The target, a PemK/MazF family toxin from a bacterial type II toxin-antitoxin system: MKRGEVRWHTFKPPDKQRPVVILTRDSVIDYMDRITIAPITTTIRDIPTEVYLTPAHGVPRVSVVSLDNITTIQKHLIGRLITVLPPEKIDEIENAICFALGIDR

The starting binder, an antibody Fv: VH: EVQLVQSGAEVKKPGASVKVSCKASGYDFDDDFAHWVRQAPGQGLEWIGGIFLDPGETKYRQKFQGRVTMTADTSTSTVYMELSSLRSEDTAVYYCARREPLITDPRVSLDPLVWGQGTLVTVSS VL: DVQVTQSPSSLSASVGDRVTITCRSSQSALNYRGADSLSWYLHKPGKAPQLLIYEASNRFSGVPDRFSGSGSGTDFTLTISSLQPEDFATYYCMQKQFLVSTFGQGTKVEIK

In silico complex, binder last:
């Protein structure tokens, strides 16, 4: 498991199984019981905290990584690998995180 | 291959409510966004609002705020629009529309692309 | 609320004519991605509206190349380079602002 991997996760009802992006840095993932993620959703609001993904990135249809919904989940509940995001998408995600949290750099 | 089928025409009196349904077939998107658009006789297209089927989050045009309610049933892929306190100027064909379910271009995201056949609502005394 | 005004409200033209329709908005259509969220639709009575142009200038899949869009910010233009018999219809621009969609009042293109 590495940062930038897209994996399945089942949220508790009323939510369903959704893809999530691993955000926790690689150097600490093996030591953590909980991992920081952002959900991938087709519930698109077209706002600066959303990063678009297309089938070229390994998702079945146009989606967004929602940085408004950053959360931590138990590592053992993270499911199988779907895809690995390219570096350009990781850069977009990092910028959206900074926007969502009000971090000016 | 994606079809949106709306409920049949309605005749209502002023002050009543109407509830129009729109069922999608040919795809299964819990996160879909549905638009409602109407056209009164001799008038242009007017966007009423929209709903994400899951989690049911809505956005209404200000003009309709307080008179319109949109709901969704994800198990049947059906959305509903209810318009209350009907007036004669609410006589129109009401359309539902959804984005393309297999979109490969994010630039058309949220555009009303697949349309239902329309539902005529007539409000008369 | 955003106000979107089309010009003209109607026009008469012959097959083969060049037709130009303008769309003006009270607020910029520029989104956070640096693109103008302005679309053009074709609507015929008894049929569903059809998407022609999205993000000001991009033709939707299957739309003939006689249709082109231009403009930015608050001013946009749809051009039909050589009008065909099937192009007699009402045309709408539509601006998205977040989740809210606003149609122009429409432009009816009639046979002369």
């Amino acid at each position: 498991m590495k940062r930038g991997e897209v994996r399945w996760h089942t949220f508790k009802p009323p939510d369903k199984q959704r893809p999530v992006v691993i955000l926790t840095r690689d150097s600490v993932i093996d030591y953590m019981d909980r991992i920081t993620i952002a959900p991938i959703t087709t519930t698109i609001r077209d706002i600066p905290t959303e990063v678009y993904l297309t089938p070229a990135h390994g998702v079945p249809r146009v989606s967004v990584v929602s940085l408004d919904n950053i959360t931590t989940i138990q590592k053992h509940l993270i499911g199988r690998l779907i895809t690995v995001l390219p570096p350009e998408k990781i850069d977009e995600i990092e910028n959206a995180i900074c926007f969502a949290l009000g971090i000016d750099r | 291959e994606v079809q949106l089928v709306q409920s049949g025409a309605e005749v209502k009196k002023p002050g009543a409510s109407v509830k129009v349904s729109c069922k999608a077939s040919g795809y299964d998107f819990d996160d879909d966004f549905a638009h409602w658009v109407r056209q009164a006789p001799g008038q242009g297209l007017e966007w009423i609002g929209g709903i994400f089927l899951d989690p049911g989050e809505t956005k209404y045009r200000q003009k309709f705020q307080g008179r319109v309610t949109m709901t969704a049933d994800t198990s049947t892929s059906t959305v509903y629009m209810e318009l209350s306190s009907l007036r004669s100027e609410d006589t129109a064909v009401y359309y539902c529309a959804r984005r393309e379910p297999l979109i490969t271009d994010p630039r058309v995201s949220l555009d009303p692309l697949v349309w239902g056949q329309g539902t005529l609502v007539t409000v008369s005394s | 609320d955003v106000q979107v005004t089309q010009s003209p409200s109607s026009l008469s033209a012959s097959v083969g004519d060049r037709v130009t329709i303008t769309c003006r908005s009270s607020q910029s259509a520029l989104n956070y991605r640096g693109a103008d969220s302005l679309s053009w639709y074709l609507h015929k009575p008894g049929k569903a509206p059809q998407l022609l142009i999205y993000e000001a200038s991009n033709r939707f899949s299957g739309v003939p190349d006689r249709f082109s869009g231009s403009g930015s910010g608050t001013d946009f233009t749809l051009t039909i380079s050589s009008l065909q018999p099937e192009d007699f219809a009402t045309y709408y621009c539509m601006q998205k602002q977040f989740l809210v969609s606003t149609f122009g009042q429409g432009t009816k293109v009639e046979i002369k």

The site centres on the target loop from T42 to P48, with K16, R18, T41, Y52, T54, P55, R61 and V62 around it. Binder residues are labelled VH or VL, and each chain is numbered sequentially. All structures and outcomes here are computed predictions, plausible but untested by experiment.

## Trial 1: VH 31, VL 32

Q: VH D31 forms a salt bridge with target R18 and a hydrogen bond with T42. VL Y32 lies against target D46, I47 and P48, hydrogen-bonding to the first two. Is VH D31W with VL Y32A predicted to strengthen or weaken binding?

A: To weaken it greatly. The variant cannot be placed reliably on the target. Losing a charge pair and a packed ring could both contribute.

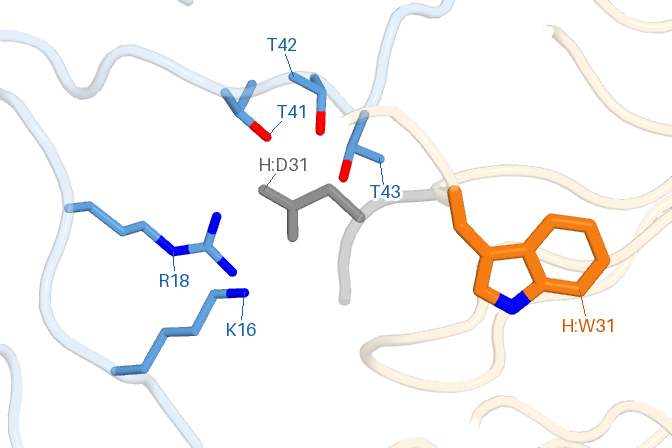
VH D31W overlaid on the earlier pose, with the old side chain gray, the new one orange, and target K16, R18 and T41 to T43 blue. Throughout, dashed lines are the polar contacts of just the one model drawn; some don't hold up in repeat predictions, and the text doesn't count them.

## Trial 2: VH 31 and 57

Q: VH D31 pairs with target R18, and VH E57 with target R45. Are VH D31K and E57D together positive, negative or null for affinity?

A: Negative, by prediction. The new contacts are uncertain, but lysine may repel R18, and the shorter aspartate may struggle to reach R45.

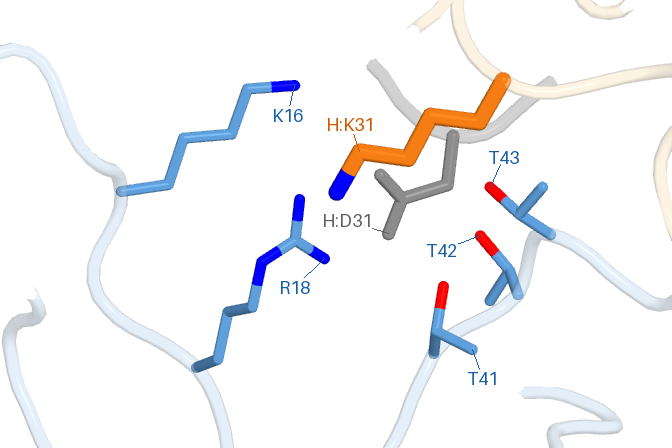
VH D31K with target K16, R18 and T41 to T43.

## Trial 3: VH 57

Q: VH E57Y alone replaces the acid facing target R45. Is this a worse binder than the best design so far?

A: Yes, it is predicted to bind worse. No dependable pose emerges, though the missing salt bridge is the likely cost.

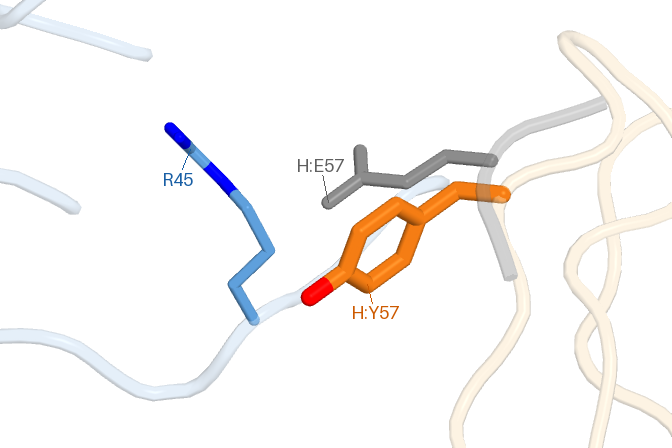
VH E57Y with target R45.

## Trial 4: VL 32 and 33

Q: VL Y32 covers target D46 to P48, while VL R33 pairs with target D46 and touches Y52. Should VL Y32R with R33K strengthen or weaken binding?

A: Predicted binding falls sharply, and the pose is unresolved. Positive charge near target D46 apparently cannot replace the original ring and arginine.

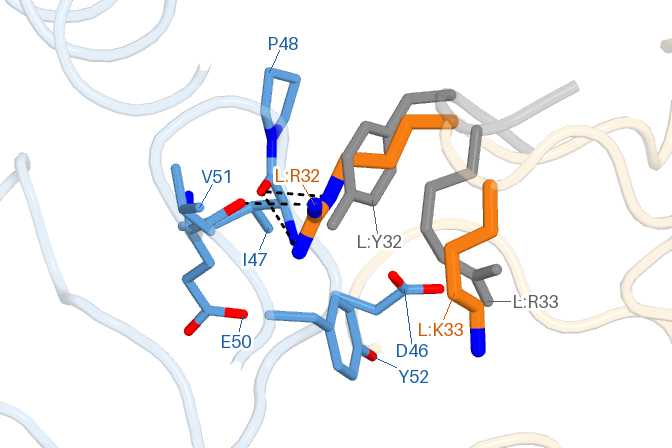
VL Y32R and R33K with target D46, I47, P48 and Y52.

## Trial 5: VH 52, VL 32

Q: VH F52 rests on target T43 to R45, and VL Y32 on the next three residues. How would you rate VH F52W with VL Y32M?

A: Negative for predicted affinity, with no trustworthy pose. Both replacements are hydrophobic, so shape may matter at one position or both.

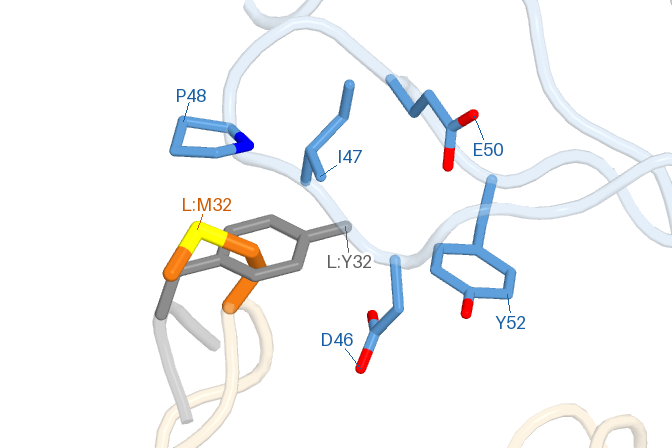
VL Y32M with target D46, I47, P48 and Y52.

## Trial 6: VL 32 and 98

Q: VL Y32 and F98 both touch target I47. Is the binder worse after VL Y32D and F98M?

A: Yes, it is expected to bind far worse. Its placement is uncertain, but the aspartate removes a ring and may repel target D46.

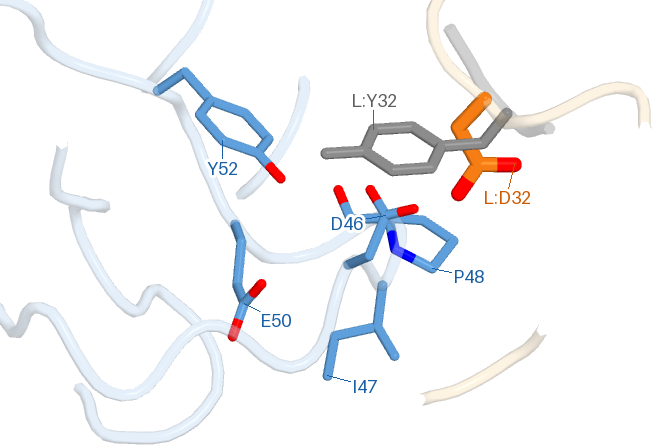
VL Y32D with target D46, I47, P48 and Y52.

## Trial 7: VH 102, VL 32

Q: VH L102 has no lasting target contact, while VL Y32 hydrogen-bonds to target D46 and the I47 backbone. Does VH L102Y with VL Y32F strengthen or weaken predicted binding?

A: Predicted binding strengthens, and both mutations carry forward. VL F32 keeps the packing without those hydrogen bonds, suggesting that the ring matters more than the hydroxyl. VH Y102 finds no stable partner here. VH S109 and L110 gain contacts with target V62 and D46, respectively, and VH D30 loses its salt bridge to target K16. Neither mutation can take sole credit.

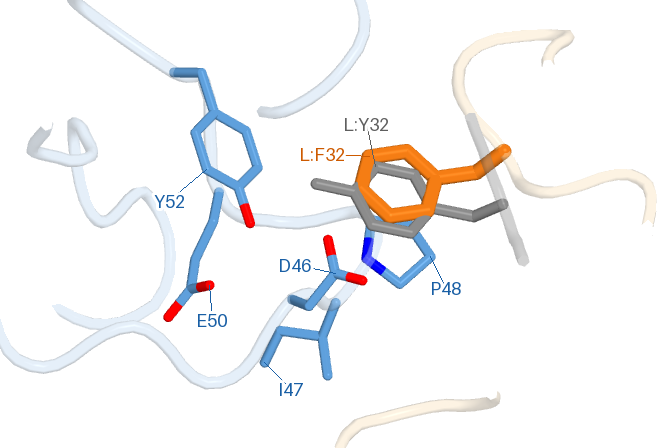
VL Y32F with target D46, I47, P48 and Y52.

## Trial 8: VH 100, VL 99

Q: VH E100 makes no consistent contact, and VL L99 leans on target R45. Are VH E100D and VL L99H together positive, negative or null?

A: Positive for computed affinity, and both are kept. VL H99 hydrogen-bonds to the target I44 backbone, while VH D100 remains unengaged. VH D31 also bonds to target T43 and pairs with R18. These polar contacts may explain the gain.

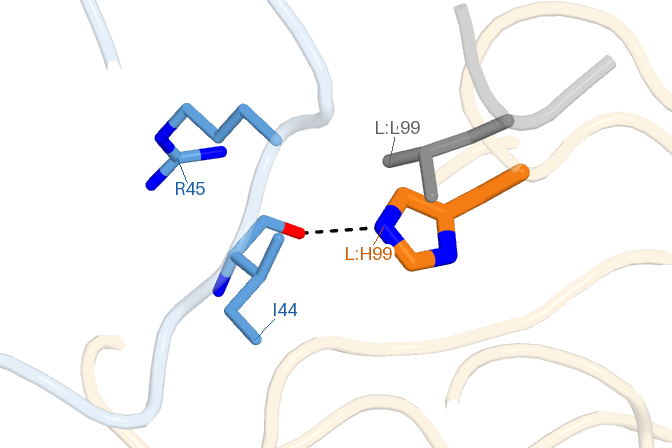
VL L99H with target I44 and R45.

## Trial 9: VH 52 and 57

Q: VH F52 touches target T43 and R45, and VH E57 pairs with that arginine. Is the binder worse after VH F52W and E57R?

A: Yes, modelled binding is much worse, without a reliable pose. The reversed charge probably repels R45, and the larger ring may add crowding.

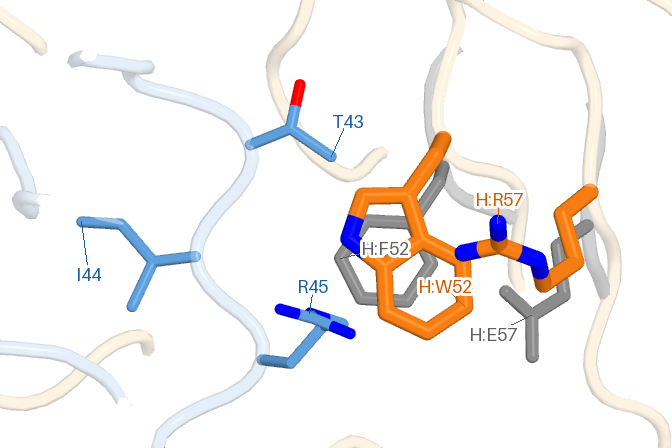
VH F52W and E57R with target T43, I44 and R45.

## Trial 10: VL 98

Q: VL F98 sits against target I47. Should VL F98G strengthen or weaken binding?

A: It is predicted to strengthen it and joins the best design so far. Glycine makes no persistent target contact, so the contacts do not explain the gain.

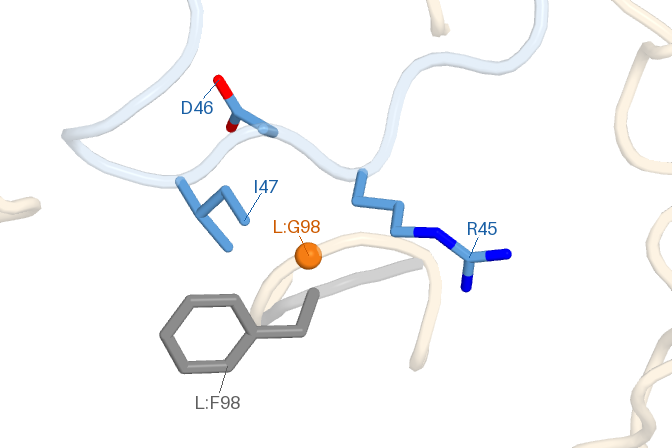
VL F98G with target R45, D46 and I47.

## Trial 11: VH 104 and 105

Q: VH T104 rests on target P55, and VH D105 grazes target V62. How do VH T104N and D105H rate together?

A: Strongly negative for predicted affinity. VH N104 hydrogen-bonds to target T54 instead, and VH H105 has no regular partner. VH F29 loses target T42, and the VH P101 backbone loses its bond to target R61. The new bond seemingly cannot repay these losses.

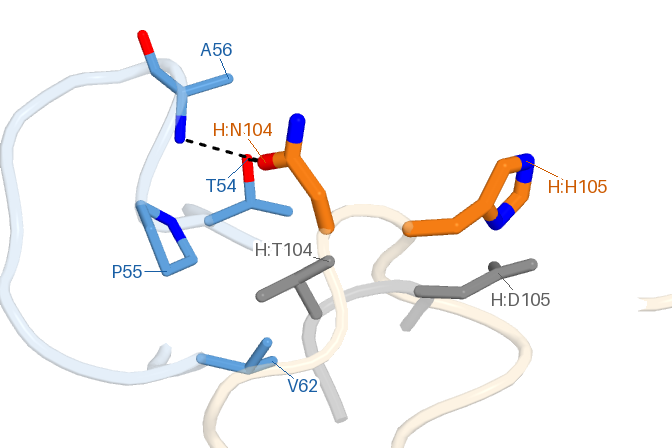
VH T104N and D105H with target T54, P55, A56 and V62.

## Trial 12: VH 29 and 101

Q: VH F29 touches target T42 and R61, and the VH P101 backbone bonds to that arginine. Is the binder worse after VH F29L and P101W?

A: Yes, far worse by prediction. VH L29 keeps both contacts, and VH W101 meets target T42, I44 and V62. However, the backbone bond goes, along with VH D31's bonds to target T43 and a contact between VH Y102 and target R61. Replacing rigid proline with bulky tryptophan may displace the loops.

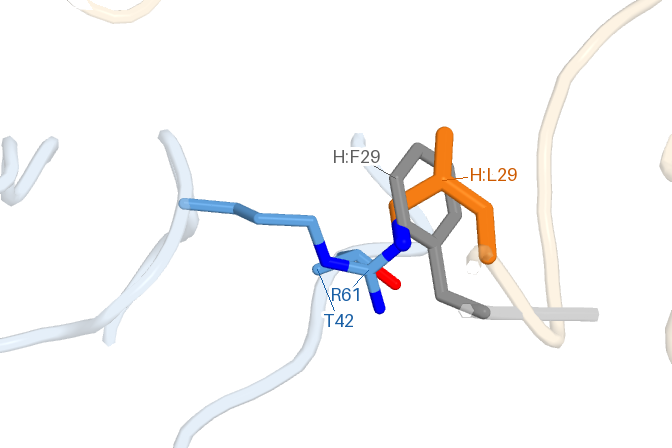
VH F29L with target T42 and R61.

## Trial 13: VH 28 and 99

Q: VH D28 forms a salt bridge with target R61, and VH R99 bonds to the target V62 backbone. Should VH D28Q with R99I strengthen or weaken binding?

A: The pair is predicted to weaken it. VH Q28 has no firm contact, VH I99 only brushes target R61, and some neighboring contacts fade. Either lost polar link could be responsible.

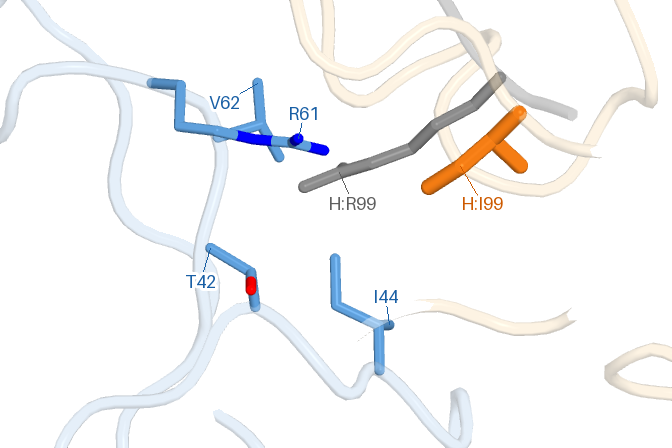
VH R99I with target T42, I44, R61 and V62.

## Trial 14: VH 55, VL 99

Q: VH P55 scarcely reaches target R45, and VL H99 bonds to the target I44 backbone. Are VH P55D and VL H99N together positive, negative or null?

A: Positive for predicted affinity, and both stay. VH D55 forms a salt bridge with target R45, and VL N99 preserves the backbone bond. VH D54 gains a bond to target T43, while VH D31 rearranges its contacts. The added charge pair is a plausible cause, though it is not tested alone.

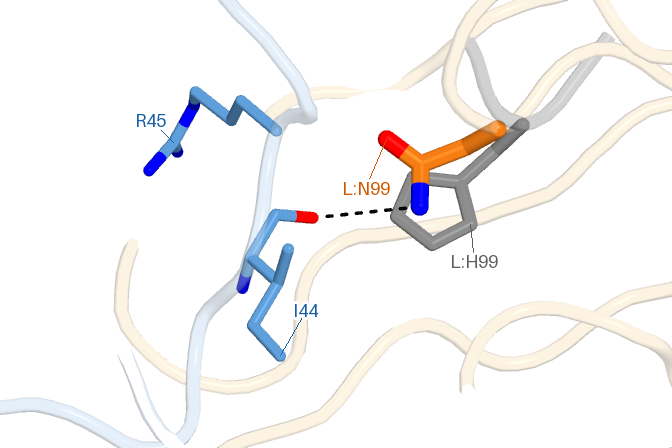
VL H99N with target I44 and R45.

## What the target wants

The best design overall comes from trial 14 and is predicted to bind far better than the start. It carries VH P55D, E100D and L102Y, with VL Y32F, F98G and L99N.

Its sequence: VH: EVQLVQSGAEVKKPGASVKVSCKASGYDFDDDFAHWVRQAPGQGLEWIGGIFLDDGETKYRQKFQGRVTMTADTSTSTVYMELSSLRSEDTAVYYCARRDPYITDPRVSLDPLVWGQGTLVTVSS VL: DVQVTQSPSSLSASVGDRVTITCRSSQSALNFRGADSLSWYLHKPGKAPQLLIYEASNRFSGVPDRFSGSGSGTDFTLTISSLQPEDFATYYCMQKQGNVSTFGQGTKVEIK

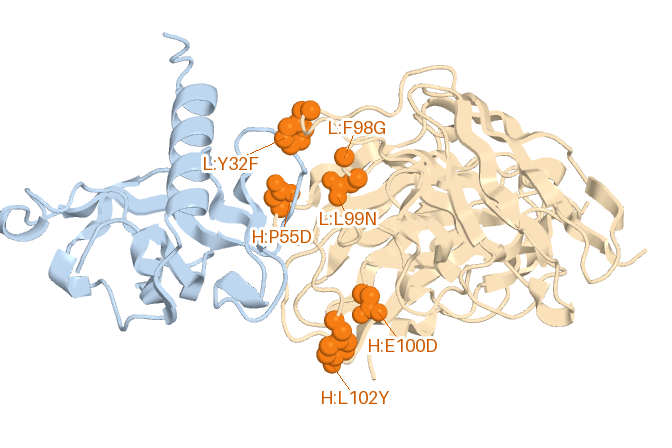
The final complex, with the target pale blue, the binder pale orange, and side chains that differ from the start as orange spheres.

The predictions favor acids facing the target's basic residues: VH D54, D55 and E57 around R45, VH D31 beside K16 and R18, and VH D28 at R61. They also favor phenylalanine at VL 32 over target D46 to P48, a hydrogen-bonding side chain at VL 99 for the target I44 backbone, and glycine over phenylalanine at VL 98. VH F29, F52, R99, P101 and T104 and VL R33 appear worth keeping, although each is changed only alongside another mutation.

The predictions argue against positive charge at VH 31 or 57, losing the ring at VL 32, and bulk at VH 101. A new contact is best judged together with what the rest of the interface gives up for it.